# Designing a minibinder for an HMA domain protein

How does a protein grip a surface that water already serves well? This site, on an HMA domain-containing protein from Parolsenella catena, combines acidic side chains with a small, partly nonpolar helical face. A binder must make up for the water it strips from charged groups while also fitting that helix.

Target sequence: MPARDPLGRRGGDCAAGANDNIEKGCIMNYTIKTQGIMCGHCEAKVESALLAVAGVTDAEADHETNVVTVEAEGVEPEQLKAAIEGASDTYKVLEVAAQ

Starting binder, 90 residues: SKREAIREIARRNRERFERKFPKLVREYGREKAERMYRKFVDFLRAMLNPETADEAFERAKREAGPDPADEYVMLEIDAAYIQFRRALAA

Backbone model:
């Protein structure tokens, strides 16, 4: 039984590297560390705000860890931060990391 | 195609809700969480037919009370509906 995928990292289906500012046709996965997300209602608010950003295809917030994961194409990390912090003045984004 | 995009939107939203379901049971209780899931899935089904999606959305808004569980479901429905509208406009 394999312990990991032998093909290595496949967080996005990109032919080129994922470190450009914005890459058309390249789906990126982000892991976002936050503060202030305290309940299921907060999760839904954050997810709804992120999904309203054009290019975001999936978003999942976890109030137990305050980690938000986002699948998106053609977005800037700053757009994700603005969406989360715009959902409530109590939410803070500590870090946006592309996978 | 637009129909294909709408089906994918519905699938992703249902799967995301299902991943969160154990937490919803802990927070709201199993009976209420199951009702929340049924309401959400009923909306997603209506959304698969573009002619009924707008009416289903307005109906869901009218039927939602001030209960936190209803508010949660409406946030999920609103997110799915935004994605639906975007897919129709593309």
């Amino acid at each position: 039984m394999p312990a990991r995928d032998p093909l290595g990292r496949r967080g996005g289906d990109c032919a080129a590297g994922a470190n450009d500012n914005i890459e058309k046709g390249c789906i990126m996965n982000y892991t976002i560390k936050t503060q202030g997300i305290m309940c299921g209602h907060c999760e839904a608010k954050v997810e709804s705000a992120l999904l309203a950003v054009a290019g975001v295809t999936d978003a999942e917030a976890d109030h137990e860890t305050n980690v938000v994961t986002v699948e998106a194409e053609g977005v800037e990390p700053e757009q994700l931060k603005a969406a989360i912090e715009g959902a409530s003045d109590t939410y803070k984004v500590l870090e946006v990391a592309a996978q | 195609s637009k129909r294909e995009a709408i089906r994918e939107i519905a699938r992703r939203n249902r799967e995301r809700f299902e991943r969160k379901f154990p937490k919803l049971v802990r927070e709201y209780g199993r009976e209420k969480a199951e009702r929340m899931y049924r309401k959400f899935v009923d909306f997603l089904r209506a959304m698969l037919n573009p002619e009924t999606a707008d009416e289903a959305f307005e109906r869901a808004k009218r039927e939602a009370g001030p209960d936190p569980a209803d508010e949660y479901v409406m946030l999920e429905i609103d997110a799915a509906y935004i994605q639906f509208r975007r897919a129709l406009a593309a």

Nothing here is measured in a lab: the structures are predicted, and each effect is judged from the modelled interface.

Initially, the binder's helix 1 offers arginines and lysines to target Glu43, Glu47, Asp58, Glu60, Asp62 and Glu71. Its helix 4 lies along the target helix running from Gly40 to Ala52. Each variant is made from, and compared with, the best design so far.

## Variant 1

Q: What does Lys20→Pro do in the binder's helix 1?

A: It is predicted to destabilize the complex. Lys20 forms a salt bridge with target Glu47, whereas the variant cannot be placed reliably. Proline removes the charge and lacks the backbone NH that a helix needs, so either could be responsible. The starting design stays.

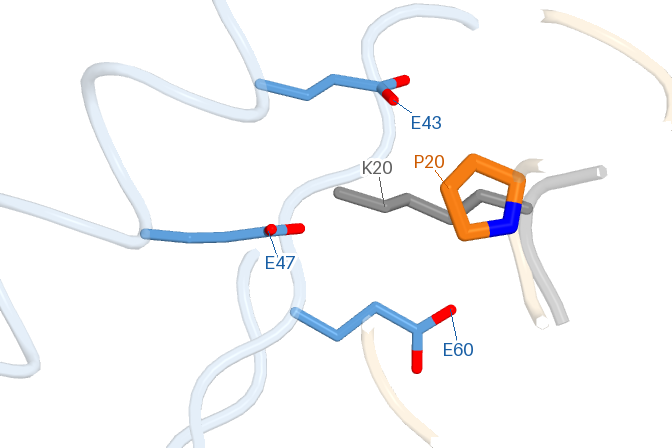
Lys20→Pro near target Glu43, Glu47 and Glu60, with the old side chain gray, the new one orange and target residues blue. Throughout, dashed lines are the polar contacts of just the one model drawn; the text goes by what most predictions agree on, which may be fewer bonds.

## Variant 2

Q: How does the binder fare with Arg19→Glu + Leu75→Phe?

A: Computed binding drops sharply. Arg19 pairs with target Asp58 and Glu60, while Leu75 rests against target His41, Ala44 and Lys45. The variant has no dependable binding position. Charge repulsion and crowding by the ring are both plausible, but cannot be separated here.

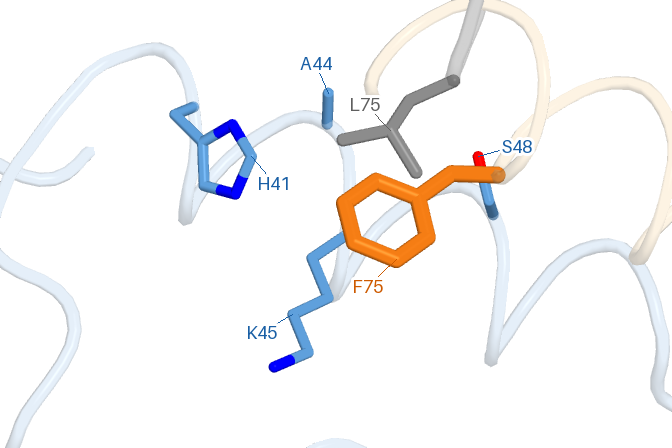
Leu75→Phe beside target His41, Ala44, Lys45 and Ser48.

## Variant 3

Q: What about Arg19→Gln alone?

A: It is predicted to diminish binding greatly, and the placement is again uncertain. Glutamine can donate hydrogen bonds but cannot form salt bridges with target Asp58 and Glu60. Polarity alone seems insufficient.

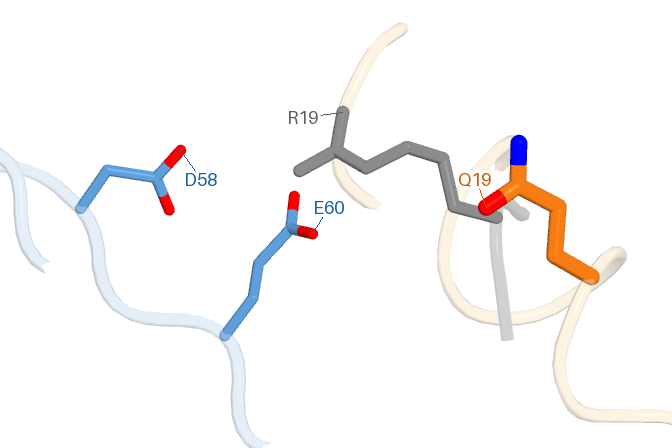
Arg19→Gln near target Asp58 and Glu60.

## Variant 4

Q: What follows from Lys23→Glu, also in helix 1?

A: Computed binding is essentially unchanged. Salt bridges to target Glu43 and Asp62 disappear, and the new carboxylate sits near Glu43. However, binder Lys20 now reaches target Glu43 and the backbone of Ala61, which may compensate. The mutation is not kept.

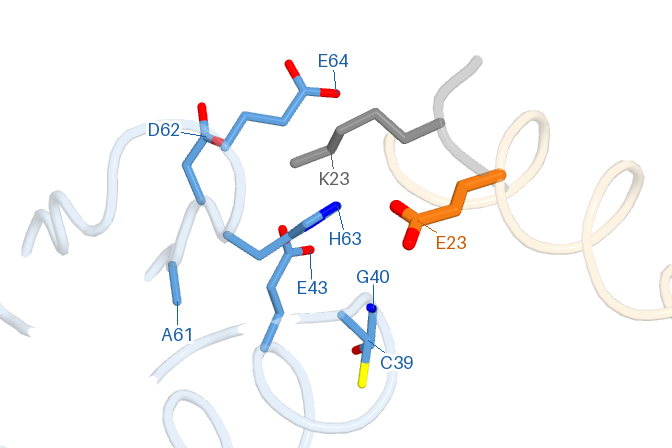
Lys23→Glu with surrounding target residues, including Glu43, Asp62 and His63.

## Variant 5

Q: How does Asp78→Phe in helix 4 affect the complex?

A: It is computed to be about neutral. Asp78 only grazes target Ser48, and phenylalanine finds no lasting partner, while binder Leu75 loses touch with target His41. A nonpolar ring presumably offers little without a surface to cover. The starting design remains.

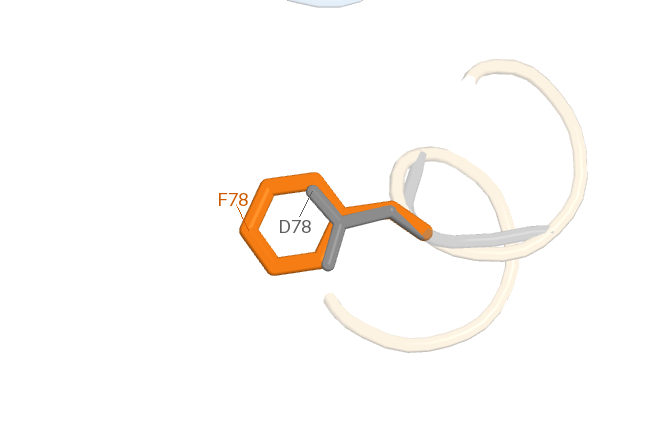
Asp78→Phe, with the old binder overlaid on the new pose and no target residue near enough to draw.

## Variant 6

Q: What happens with Glu15→Ala + Glu71→Asp on the binder?

A: The pair is predicted to stabilize the complex, and becomes the best design so far. Position 15 has no persistent target contact before or after. Binder Glu71 leans on and hydrogen-bonds to target His41, which the shorter aspartate only brushes. These contacts do not explain the gain. Losing a negative charge at 15 might suit an acidic target, but neither mutation is tested alone.

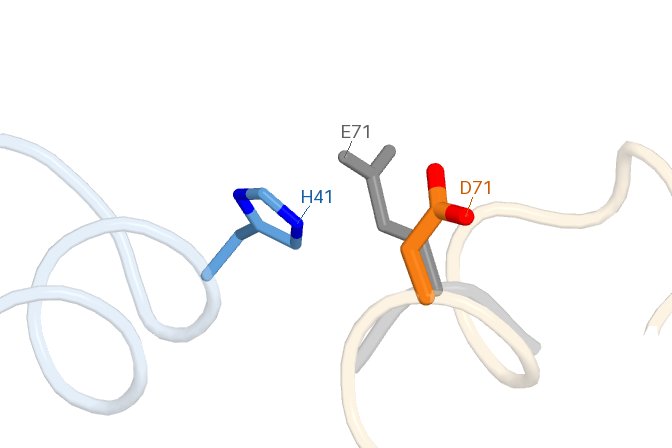
Binder Glu71→Asp beside target His41.

## Variant 7

Q: What does Ala79→Arg do in helix 4?

A: It is predicted to boost binding greatly, and is carried forward. Alanine touches target Ser48 and Leu51. Arginine keeps the Leu51 contact, forms salt bridges with target Glu47 and Asp58, and hydrogen-bonds to the Ala59 backbone. It probably suits this spot because its hydrocarbon stem covers nonpolar surface while its charged tip reaches the acids.

Elsewhere, binder Arg12 takes over target Asp58 from binder Arg19, and binder Ile82 and Arg86 lose their contacts with target Ala52.

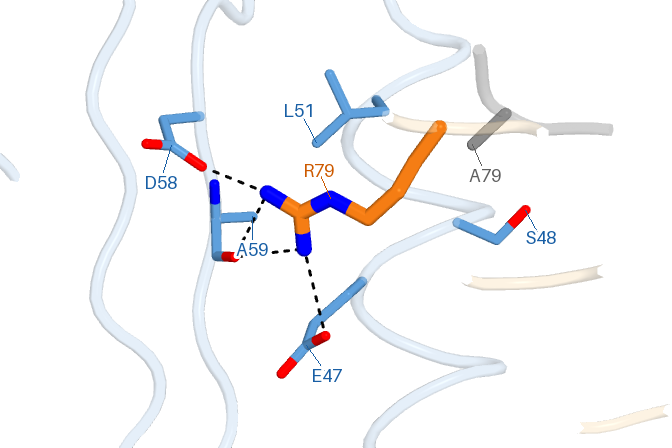
Ala79→Arg among target Glu47, Ser48, Leu51, Asp58 and Ala59.

## Variant 8

Q: And Arg12→Ile + Arg26→Lys, both in helix 1?

A: This variant is far less likely to bind, by the model. Arg12 bridges to target Asp58 and Glu71, and Arg26 to target Glu64; neither replacement holds a contact. Binder Arg16 and Arg19 also lose target Glu60. The helix's charge pairing appears to loosen broadly, though the blame cannot be divided.

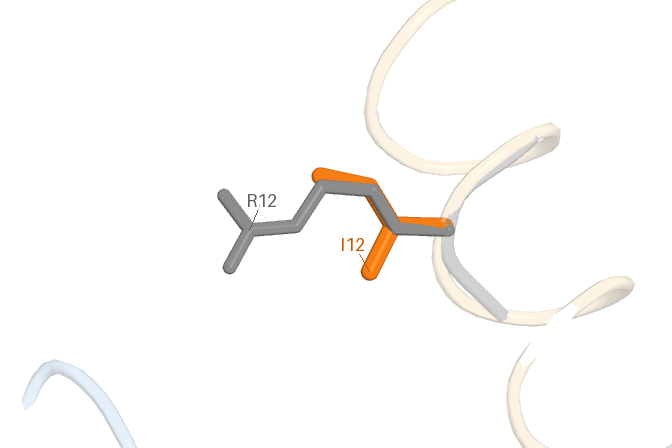
Arg12→Ile, with the old binder overlaid on the new pose and no target residue within drawing range.

## Variant 9

Q: What results from Arg19→Val + Glu76→Arg?

A: The combination is computed to be strongly unfavorable. In helix 4, Glu76 sits near the similarly charged target Glu47, whereas Arg76 pairs with it and touches target Ala44. But Val19 gives up the salt bridge to target Glu60. Given Arg19→Gln, position 19 is the likelier cause, and the effect of Arg76 alone is unknown.

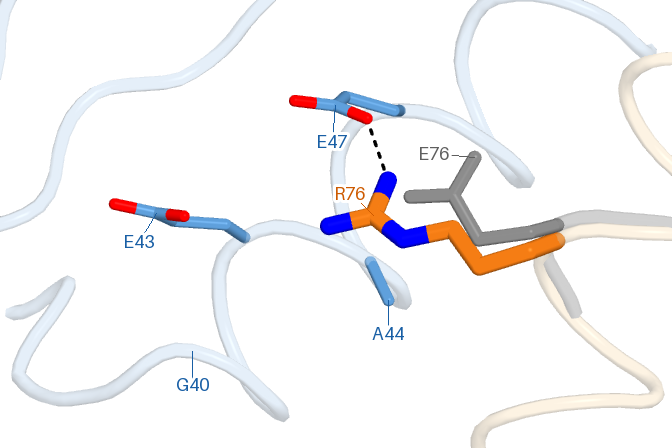
Glu76→Arg near target Gly40, Glu43, Ala44 and Glu47.

## Variant 10

Q: What does Arg86→Ile do near the end of helix 4?

A: It is predicted to destabilize the complex severely, leaving no trustworthy pose. Arg86 hydrogen-bonds to the backbone of target Leu51 and Val56, where the target helix gives way to a loop. Isoleucine's side chain cannot donate to backbone carbonyls, which likely explains the loss.

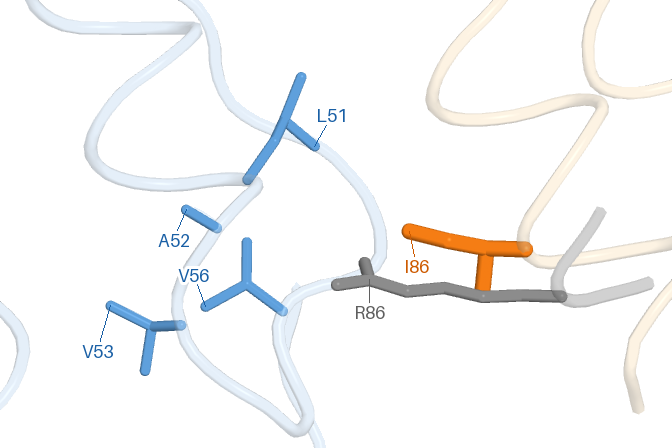
Arg86→Ile near target Leu51, Ala52, Val53 and Val56.

## Variant 11

Q: How does Tyr28→Ile in helix 1 fare?

A: Computed binding falls steeply. Tyr28 only skims target His41, isoleucine has no regular contact, and binder Lys23 stops resting against target Glu43. Such small changes hardly explain the result; perhaps tyrosine supports the binder's own fold.

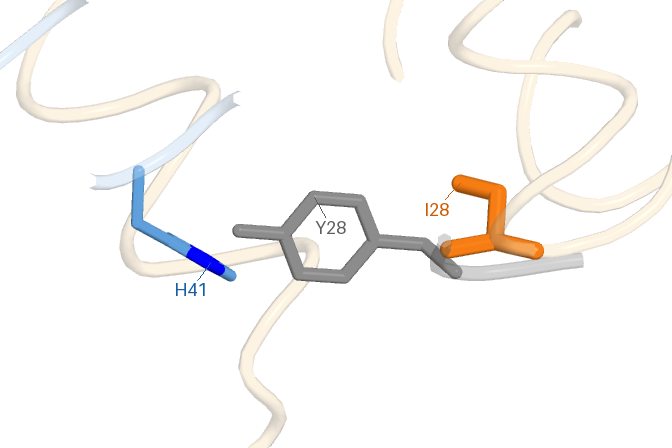
Tyr28→Ile near target His41.

## Variant 12

Q: What comes of Glu27→Ile + Gln83→Leu?

A: Together they are predicted to diminish binding greatly, and the model cannot settle on a placement. Glu27 hydrogen-bonds to the backbone of target Gly40. Gln83, in helix 4, does so to target Thr57 while lying against Leu51. Neither nonpolar side chain can make such bonds, and either loss could matter.

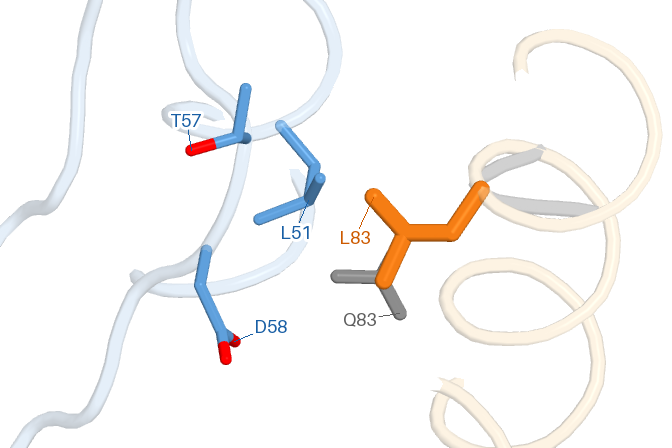
Gln83→Leu, overlaid on the earlier design's pose, near target Leu51, Thr57 and Asp58.

## Variant 13

Q: What is the effect of Lys20→Leu + Arg79→Gly?

A: Binding becomes far less likely, by the model, with no reliable pose. By now Lys20 engages target Glu43, Glu47 and the Ala61 backbone, while Arg79 also holds Glu47, along with Asp58. Removing both positive charges plausibly leaves this acidic cluster poorly matched, though their shares are unknown.

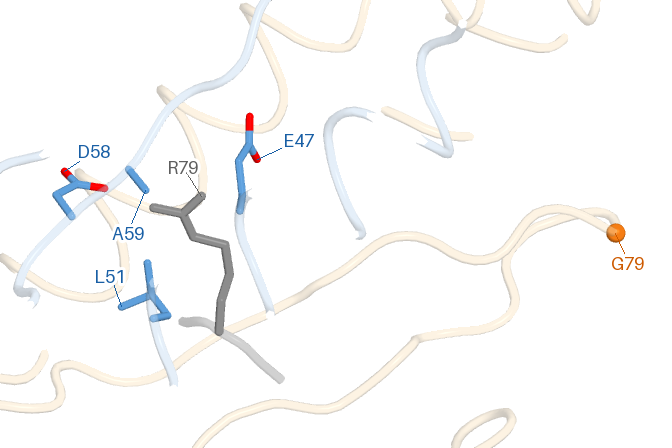
Arg79→Gly, overlaid on the earlier design's pose, near target Glu47, Leu51, Asp58 and Ala59.

## Variant 14

Q: What happens with Arg19→Tyr?

A: It is computed to be highly unfavorable, and the docking becomes uncertain. Tyrosine offers size and a hydroxyl, but no salt bridge to target Glu60. Every replacement tried at 19 lacks positive charge and appears in a much poorer variant, suggesting that the charge matters.

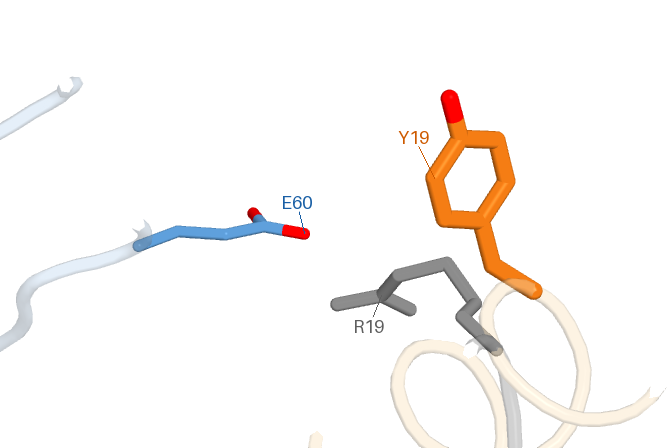
Arg19→Tyr beside target Glu60.

## Variant 15

Q: And Lys20→Tyr, one residue along?

A: Computed binding goes down markedly, again without a dependable placement. Tyrosine cannot reproduce lysine's salt bridges to target Glu43 and Glu47. Because it tolerates a helix far better than proline does, lost charge is the simplest explanation common to the variants at 20.

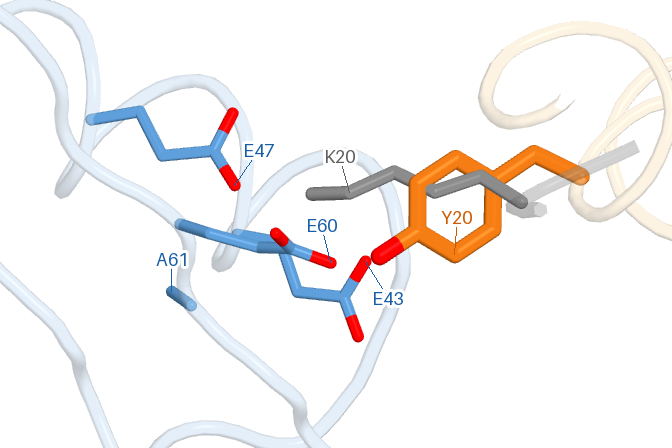
Lys20→Tyr among target Glu43, Glu47, Glu60 and Ala61.

## Variant 16

Q: What does Glu76→Gly do in helix 4?

A: It is predicted to boost binding, giving a new best design so far. Glycine makes no lasting target contact, but the carboxylate near target Glu47 is gone, which probably relieves repulsion. Neighbors shift too: binder Arg16 trades target Glu47 for Glu60, Lys20 settles against Glu60, and Arg79 hydrogen-bonds to the target's Ala44 backbone.

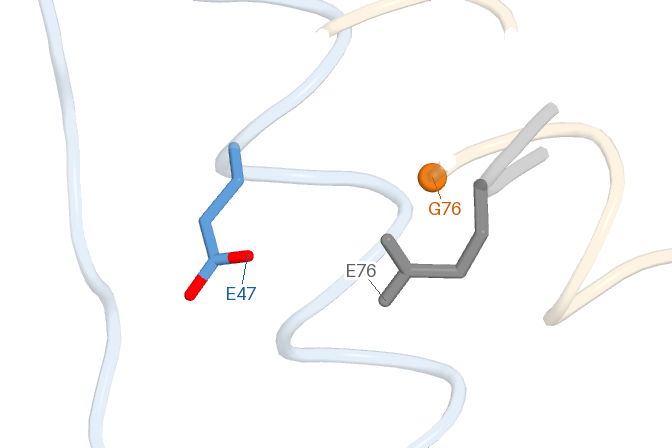
Glu76→Gly beside target Glu47.

## Variant 17

Q: How does Tyr72→Val in the same helix fare?

A: It is computed to be unfavorable. Tyrosine covers target Gly40, His41 and Ala44, while valine reaches only His41. A broad ring probably suits the flat patch left by glycine and alanine. Several contacts gained with Gly76 also vanish, and tyrosine stays.

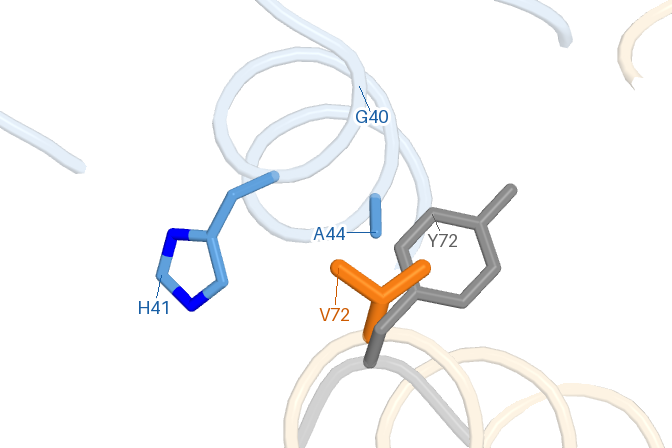
Tyr72→Val near target Gly40, His41 and Ala44.

## Variant 18

Q: What does Glu27→Arg do in helix 1?

A: It is predicted to destabilize the complex substantially. The hydrogen bond to the backbone of target Gly40 disappears, and arginine finds no stable partner. Binder Arg16 and Lys20 also lose target Glu60. Glutamate likely accepts a bond from a backbone NH at the start of the target helix, which neither arginine nor isoleucine can do.

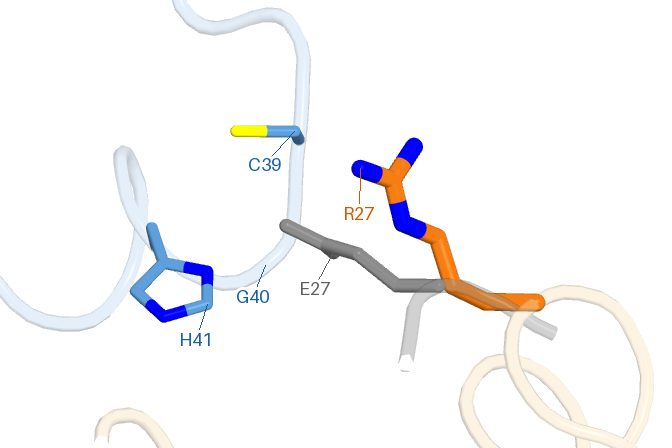
Glu27→Arg near target Cys39, Gly40 and His41.

## What this target wants

The best design overall is variant 16, carrying Glu15→Ala + Glu71→Asp + Glu76→Gly + Ala79→Arg. It is far more likely to bind than the starting design, by the model, and its interface is predicted with confidence.

Final binder: SKREAIREIARRNRARFERKFPKLVREYGREKAERMYRKFVDFLRAMLNPETADEAFERAKREAGPDPADDYVMLGIDRAYIQFRRALAA

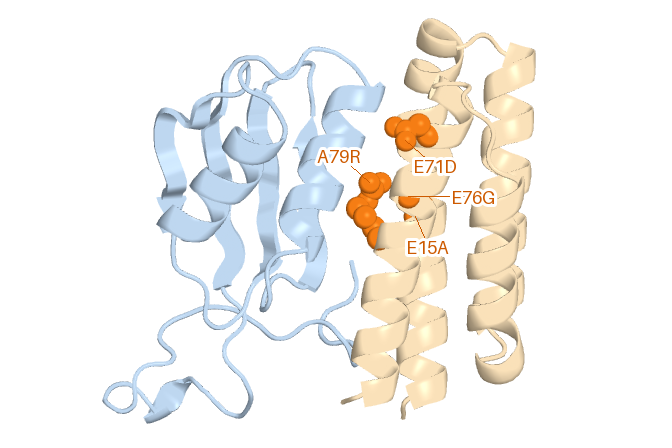
The final complex, with the target pale blue, the binder pale orange and side chains that differ from the start as orange spheres.

The predictions favor positive side chains aimed at particular target acids: binder Arg19 at Glu60, Lys20 at Glu43 and Glu47, and Arg79 at Glu47, with its stem against Leu51. Binder Arg12, Arg16 and Arg26 extend this network, though none is tested alone, while Lys23 seems more forgiving.

They also favor partners for the target's backbone: an acceptor at binder position 27 for Gly40, a long donor at 86 for Leu51 and Val56, and possibly Gln83 for Thr57. A broad ring at binder position 72 suits the target helix, with Leu75 alongside, and Tyr28 is worth keeping despite its unclear role.

The predictions argue against an acid at binder position 76 facing target Glu47, against neutral replacements at 19 or 20, and against adding positive charge where the target's backbone calls for an acceptor.